User: An arginine on a helix, with a histidine beside it and hydrophobic side chains nearby, marks this site on a TNase-like domain-containing protein from Acinetobacter. The binder is a nanobody.

The target is: MDIKNISASLLVWLASYGLAHADFVGRVVGVHDGDTITVLTDSNTQYKVRLANIDAPELKQPFGQKAKQVMSDFVFNQPVLIQEQGQDRYGRVIGTVLKGNDNVNRLMVRHGYAWAYRQYLNDSVMINLESYAQQQKLGMWHDANNISPEQWRRMNSQK

The starting design is: EVQLVESGGGVVQPGRSLRLSCAASGFTPSSLGMSWVRQAPGKGLEWIGDILSSGILIYNPSLKSLVTISRDDSTNTLYLQMNSLRAEDTAIYYCAKFLVDTLEVFDLWGKGTLVTVSS

A model of the two together, with the target as the first chain:
Amino acid sequence: MDIKNISASLLVWLASYGLAHADFVGRVVGVHDGDTITVLTDSNTQYKVRLANIDAPELKQPFGQKAKQVMSDFVFNQPVLIQEQGQDRYGRVIGTVLKGNDNVNRLMVRHGYAWAYRQYLNDSVMINLESYAQQQKLGMWHDANNISPEQWRRMNSQK
Amino acid sequence: EVQLVESGGGVVQPGRSLRLSCAASGFTPSSLGMSWVRQAPGKGLEWIGDILSSGILIYNPSLKSLVTISRDDSTNTLYLQMNSLRAEDTAIYYCAKFLVDTLEVFDLWGKGTLVTVSS
């Protein structure tokens, strides 16, 4: 399907099910942790959004509260564009969060407040940003003993 | 034509303050993110902080209490205010344009300005 009336954007090409028509805009009304937010649209629909390709420390994990605070500093009470990439079984939108020209998913990794999500990584730029944050000891990387959220979850699931 | 030019370096006594400038030409520094980075003699590059296109500031935690980054969009100039300077703050100070959408972390660097902190 091709939406012929997308007349204003030179940068949007129109595969009928292209990522552009899955996109939506709203205001961030909640920040739950470093990789999960709630977005309220103009139609008063709330979407819980999980940031794609990143994994922030869990709230009880070291740096978890700091990662949440950084996400809040980036987006709370601000308009954002969500580029939807999927949904999970609980109805969370999995997507890229854009604030103006800022790719928030990548900025969280660039500044050392989230890991690149290794299991489905299709974004070599994200790996490079993680490597840079590690080399410069940014955010959580100033602590040599930090562990990944995946490892944290496995340690806690064995209890 | 496209360049970043740092200025304001020089010799300064310990305990004093100094403001560095970074003048951008050929592009608008507010379109992406900008960084301040320094290199002390015999050391690697040390990140000081970033200012995002949105104006959000993110600092190296070890330097946060000593530095302030600001941007004047009307003059396309980025600033670094440094306070209570110490001998270990002696370095070449660079501004750089950083990216998050390519494999290059920085796509443009200034030539640097030397700050020497000595009694």

How do the two meet?

Reply: All structures and outcomes here come from computation and scoring of the interface, with nothing measured in a laboratory. Numbering runs sequentially along each chain and follows no antibody scheme.

That arginine and histidine are the target's Arg110 and His111, both contacted by the binder's Asp50. Other CDR2 residues reach the target's Phe74, Asp102 and Leu107, while CDR3 lies against Arg106, Arg110 and the helix bearing Val125 and Tyr132. Each round makes one substitution in the best design so far and is compared with it.

User: What does Ser53Arg do in CDR2?

Reply: It scores below the starting design. The binder's Ser53 hydrogen bonds to the target's Asp102, and with arginine there is no reliable model of the complex. A positive charge near an aspartate looks attractive, but the long side chain may not fit where a short hydroxyl does.

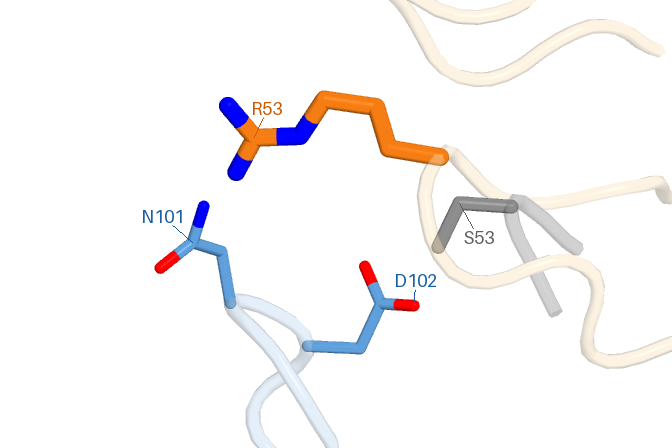
Ser53Arg beside target Asn101 and Asp102, with the old side chain in gray, the new one in orange and target residues in blue. These views use one predicted model apiece and draw its polar contacts as dashes; the text counts only contacts that most of the models share.

User: And Asp101Tyr in CDR3?

Reply: Predicted binding is reduced. The binder's Asp101 only grazes the target's Arg106 and Val125, and the tyrosine variant cannot be placed with confidence. Losing a negative charge near Arg106 could be the cost, as could adding a bulky ring.

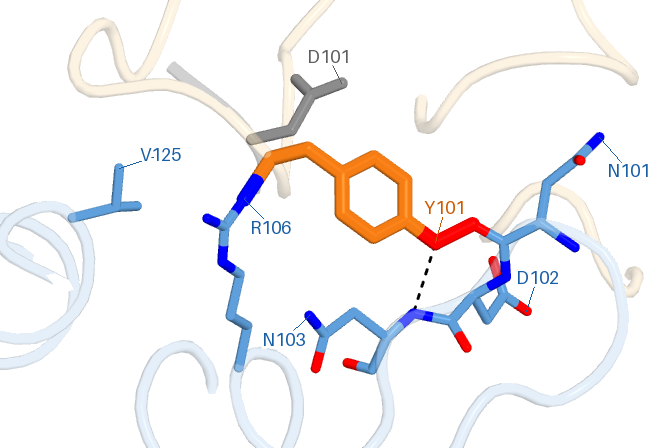
Asp101Tyr with nearby target residues, including Asn103, Arg106 and Val125.

User: How does Asp50Gln fare in CDR2?

Reply: This variant is expected to be a weaker binder. Asp50 forms a salt bridge with the target's Arg110 and a hydrogen bond with His111. Glutamine can still hydrogen bond, but it is longer and neutral, so the charge pairing is a likely loss. Its own contacts are uncertain.

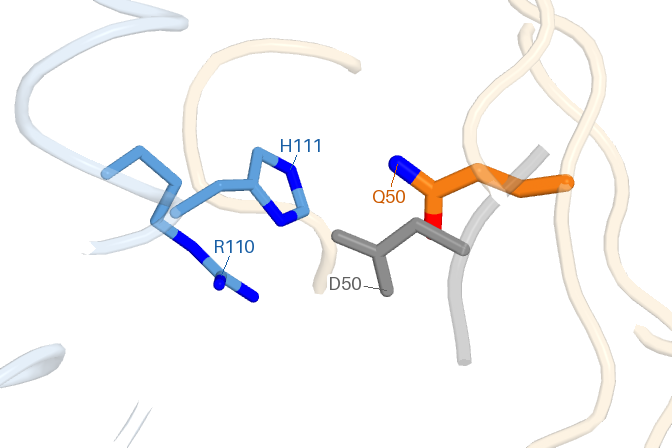
Asp50Gln facing target Arg110 and His111.

User: What about Phe98Asn in CDR3?

Reply: It is inferior by the score. The binder's Phe98 rests against the target's Arg110, whereas the asparagine variant has no dependable binding geometry. Aromatic rings pair well with the flat, charged end of arginine, and a small amide probably cannot supply the same surface.

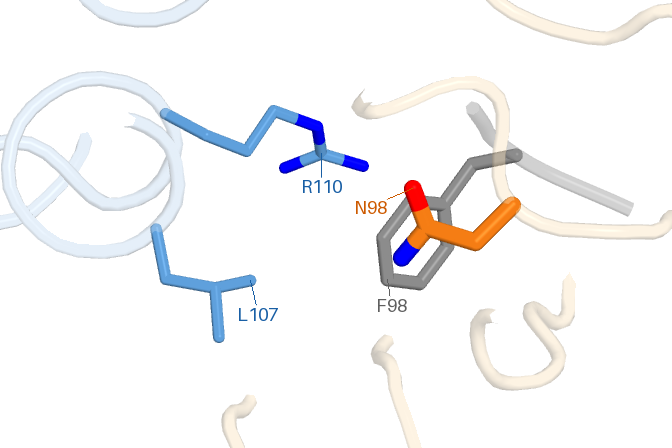
Phe98Asn near target Leu107 and Arg110.

User: What happens with Asp50Tyr?

Reply: It scores below the starting design, and how it sits on the target is unresolved. Tyrosine cannot reproduce the salt bridge to the target's Arg110, and its ring may crowd His111. Like glutamine, it removes the negative charge, which suggests a shared cause.

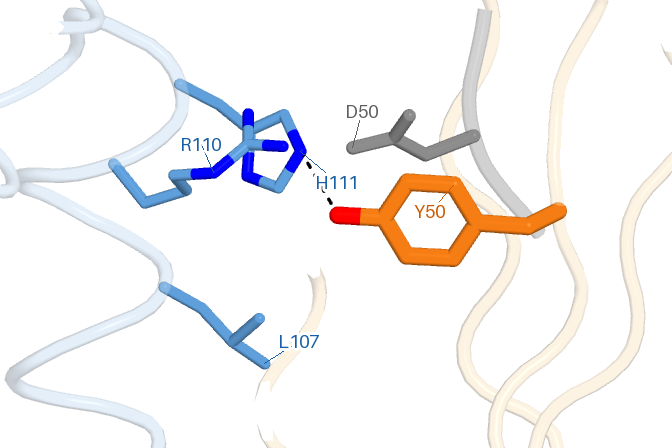
Asp50Tyr with target Leu107, Arg110 and His111.

User: How does Leu103Tyr do in CDR3?

Reply: Predicted binding falls. The binder's Leu103 lies against the target's Ser124 and Val125, and its backbone hydrogen bonds to Asn128. No trustworthy arrangement emerges for tyrosine, which may be too large to sit against this helix.

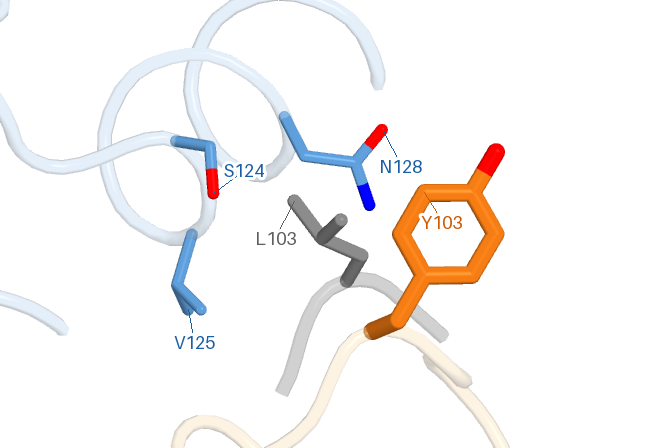
Leu103Tyr beside target Ser124, Val125 and Asn128.

User: And Leu103His at the same position?

Reply: Predicted binding is essentially unchanged, so leucine stays. Histidine keeps the contacts with the target's Ser124, Val125 and Asn128 and adds a hydrogen bond to Ser124. Its smaller ring seems to fit more easily than tyrosine's, but the new bond may only repay the cost of taking polar groups out of water.

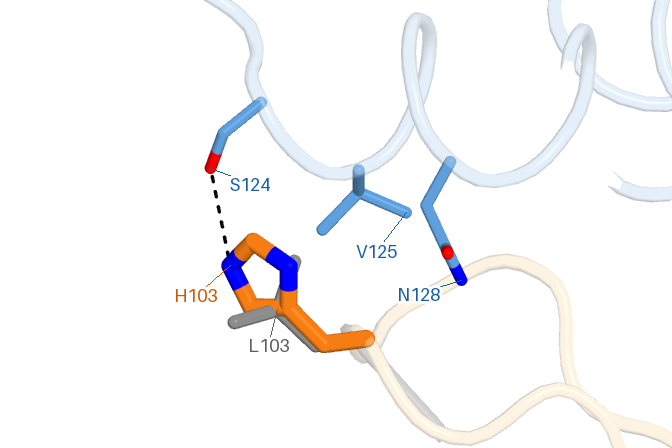
Leu103His beside target Ser124, Val125 and Asn128.

User: What comes of Ser53Met?

Reply: A weaker binder is expected, and the starting design remains the best design so far. Methionine lacks the hydroxyl that bonds to the target's Asp102, and the modelled complex is uncertain. Since arginine also scores lower here, the position appears to disfavor long side chains, charged or not.

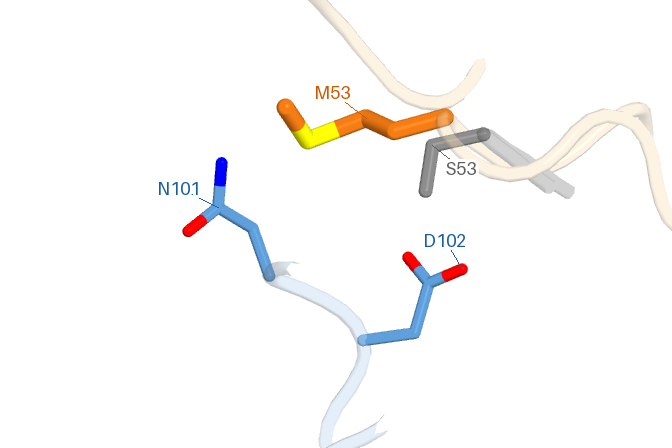
Ser53Met near target Asn101 and Asp102.

User: What does Ile58Phe do in CDR2?

Reply: Predicted binding is greatly improved, and this becomes the best design so far. Isoleucine touches the target's Phe74 and His111, while phenylalanine keeps both and also reaches Val70 and Tyr113. The larger ring probably fills a mostly aromatic patch that isoleucine only partly covers. The binder's framework gains contacts too, with Trp47 settling against the target's Gln136 and Pro61 against its His142.

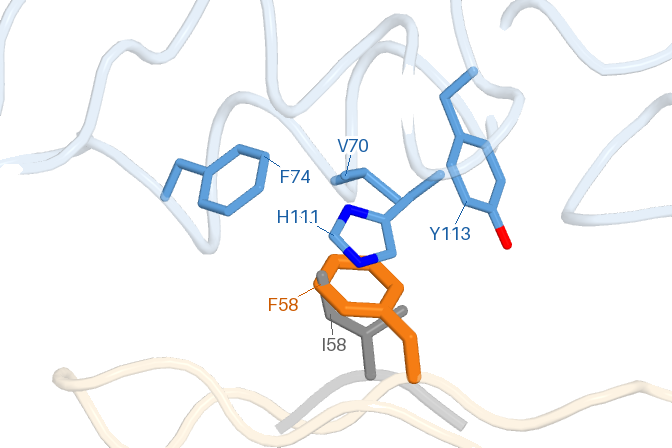
Ile58Phe among target Val70, Phe74, His111 and Tyr113.

User: With Phe58 carried forward, how does Phe106Trp fare in CDR3?

Reply: It scores below the best design so far. Both rings lean on the target's Tyr132, so the contacts do not explain the drop. The larger indole may simply fit less comfortably.

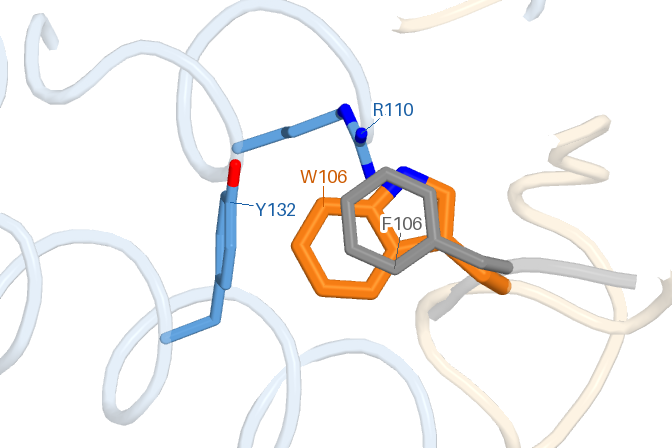
Phe106Trp near target Arg110 and Tyr132.

User: What about Asp50Asn?

Reply: It is expected to be a far weaker binder. In this background Asp50 presses against the target's His111 as well as bonding to it and to Arg110, while the asparagine variant yields no credible complex. Asparagine is nearly the same size as aspartate but neutral. Together with the glutamine and tyrosine rounds, that points to a need for the charge itself.

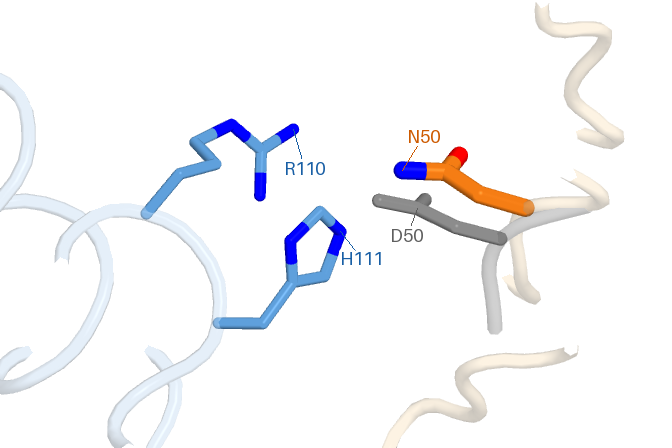
Asp50Asn facing target Arg110 and His111.

User: And Leu99Thr in CDR3?

Reply: It is superior by the score and is carried forward with Phe58. Leucine only brushes the target's Arg110 and Leu129, and threonine just skims Leu129, so direct contacts do not account for the gain. A smaller, more polar, beta-branched residue might help the loop take a suitable shape.

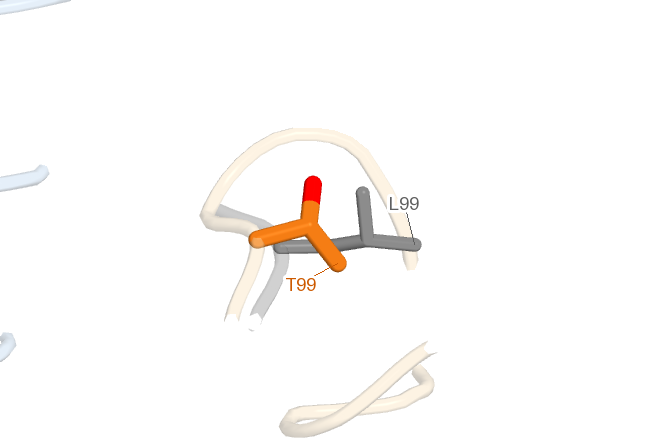
Leu99Thr in the binder, with no target residue close enough to be drawn.

User: What is the effect of Phe106Ser?

Reply: Predicted binding is sharply reduced. The ring's contact with the target's Tyr132 disappears, and serine finds no lasting partner. Elsewhere, the binder's Trp47 gains packing against the target's His111 as Asp50 loses it, and the binder's Asp101 forms a salt bridge with the target's Arg106. The gains apparently do not compensate. With tryptophan also scoring lower, phenylalanine seems well sized for this spot.

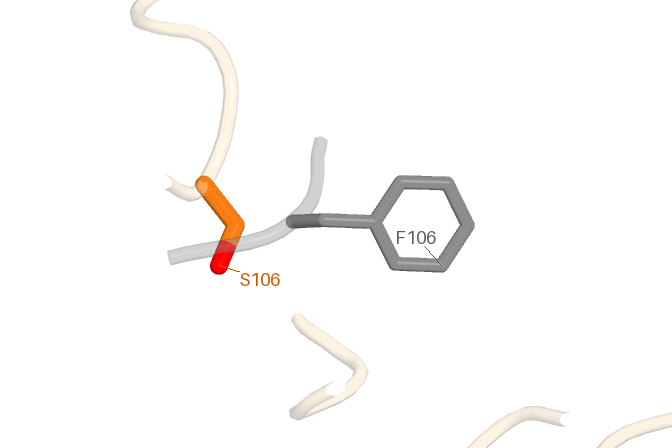
Phe106Ser with the old binder laid onto the new pose and no target residue close enough to be drawn.

User: How does Val105Ile do in CDR3?

Reply: It scores level with the best design so far, and valine stays. Either side chain sits against the target's Tyr132. The extra carbon reaches no new partner, which may be why it adds nothing.

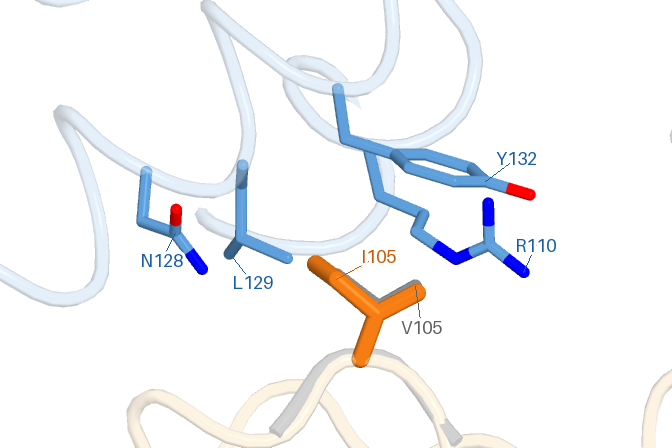
Val105Ile with target Arg110, Asn128, Leu129 and Tyr132.

User: What about Ser31Asn in CDR1?

Reply: Predicted binding is about the same, so the substitution is not kept. The binder's Ser31 hydrogen bonds to the backbone of the target's Asn101, while asparagine makes no persistent contact. That bond seems to be worth little, perhaps because water can replace it.

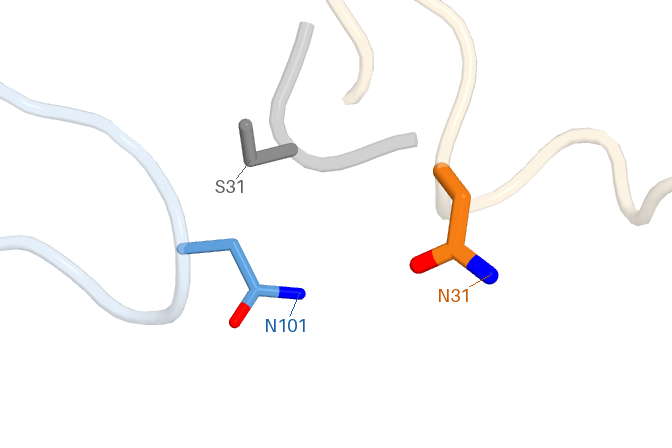
Ser31Asn near target Asn101, with the old binder laid onto the new pose.

User: What happens with Leu52Val in CDR2?

Reply: It is expected to be a stronger binder, and Val52 joins Phe58 and Thr99 in the best design so far. Leucine contacts the target's Phe74, whereas valine lies against Asp102 and Leu107. The binder also gains backbone hydrogen bonds from Ser31 to the target's Asn101 and from Ser53 to its Asp102. The target's His111 picks up contact with the binder's Trp47 and loses it with Phe98. The shorter side chain may let CDR2 settle closer to the target's loop.

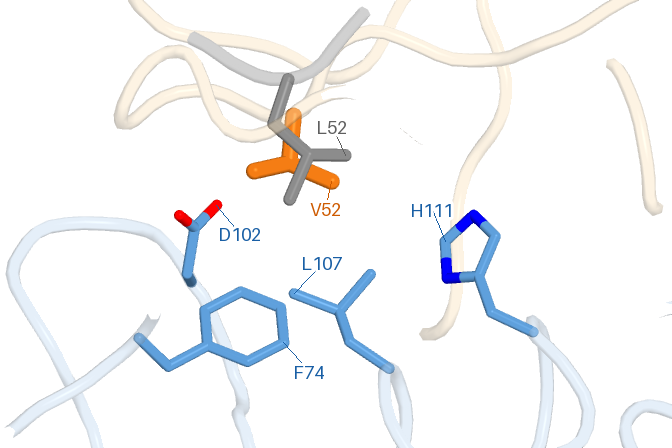
Leu52Val among target Phe74, Asp102, Leu107 and His111.

User: And Ser31Pro on that design?

Reply: The score hardly moves, and serine stays. Proline has no backbone NH to donate and makes no stable contact, so the bond to the target's Asn101 is lost. The binder's Trp47 also loses contact with the target's His111, as does Val52 with Asp102 and Leu107, while the binder's Ser53 gains a hydrogen bond to Asp102. These shifts may offset each other, and they caution against crediting valine's advantage to any single contact.

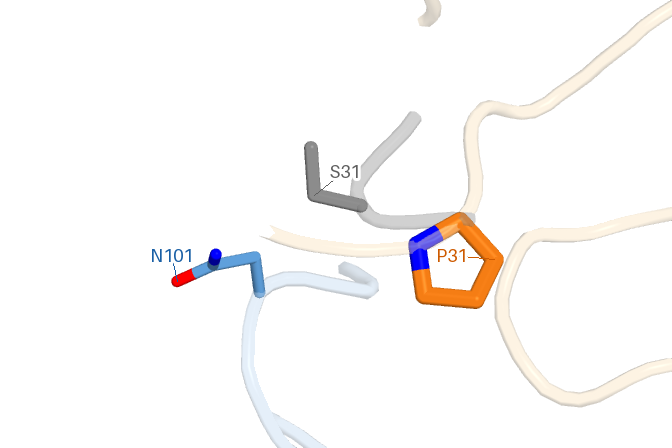
Ser31Pro near target Asn101.

User: What does Val105Ile do now that Val52 is present?

Reply: Predicted binding is again about unchanged, and Val105 is retained. Both residues still meet the target's Tyr132. A matching result in two backgrounds suggests that either branched hydrophobic side chain serves here.

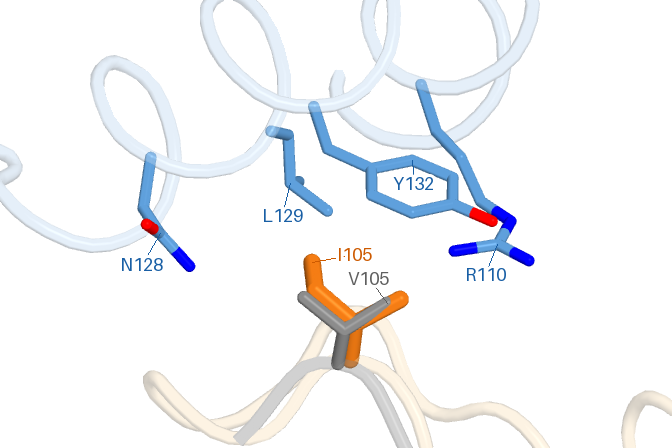
Val105Ile beside target Arg110, Asn128, Leu129 and Tyr132.

User: Which design is best overall?

Reply: The one carrying Leu52Val/Ile58Phe/Leu99Thr. It scores far above the starting design, with Ile58Phe giving the largest step, and its interface is predicted with confidence.

Its sequence is: EVQLVESGGGVVQPGRSLRLSCAASGFTPSSLGMSWVRQAPGKGLEWIGDIVSSGILFYNPSLKSLVTISRDDSTNTLYLQMNSLRAEDTAIYYCAKFTVDTLEVFDLWGKGTLVTVSS

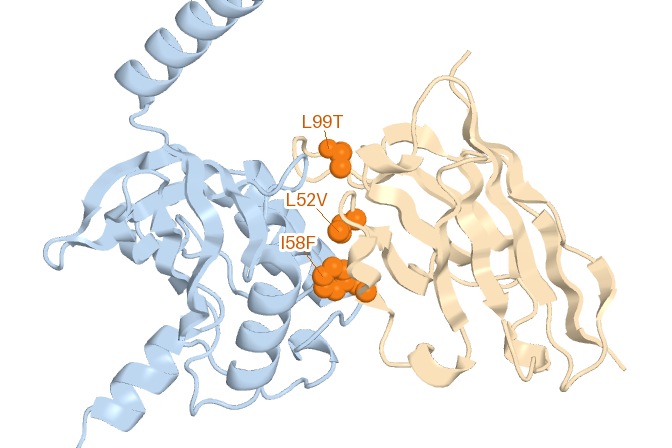
The whole final complex, with the target in pale blue, the binder in pale orange and the side chains that differ from the start as orange spheres.

User: What does this target want from a binder?

Reply: The predictions favor a charge pair flanked by aromatic packing. The binder's Asp50 meets the target's Arg110 and His111, with Phe98 also covering the arginine. The binder's Phe58 spans the target's Val70, Phe74, His111 and Tyr113. The target's Tyr132 is best served by phenylalanine at binder position 106, with valine or isoleucine at 105.

Around these, the predictions favor modest side chains in the binder: valine at 52 and serine at 53 near the target's Asp102, threonine at 99, aspartate at 101, which pairs with the target's Arg106 in the final model, and leucine or histidine at 103. The binder's Trp47, Ser54, Ile56 and Val100 also contribute contacts, though no round tests them, and position 31 tolerates both replacements tried.

The changes to avoid, by these predictions, are neutralizing Asp50, removing the ring at 98 or 106, enlarging 106 to tryptophan, putting a long side chain at 53, and placing tyrosine at 101 or 103.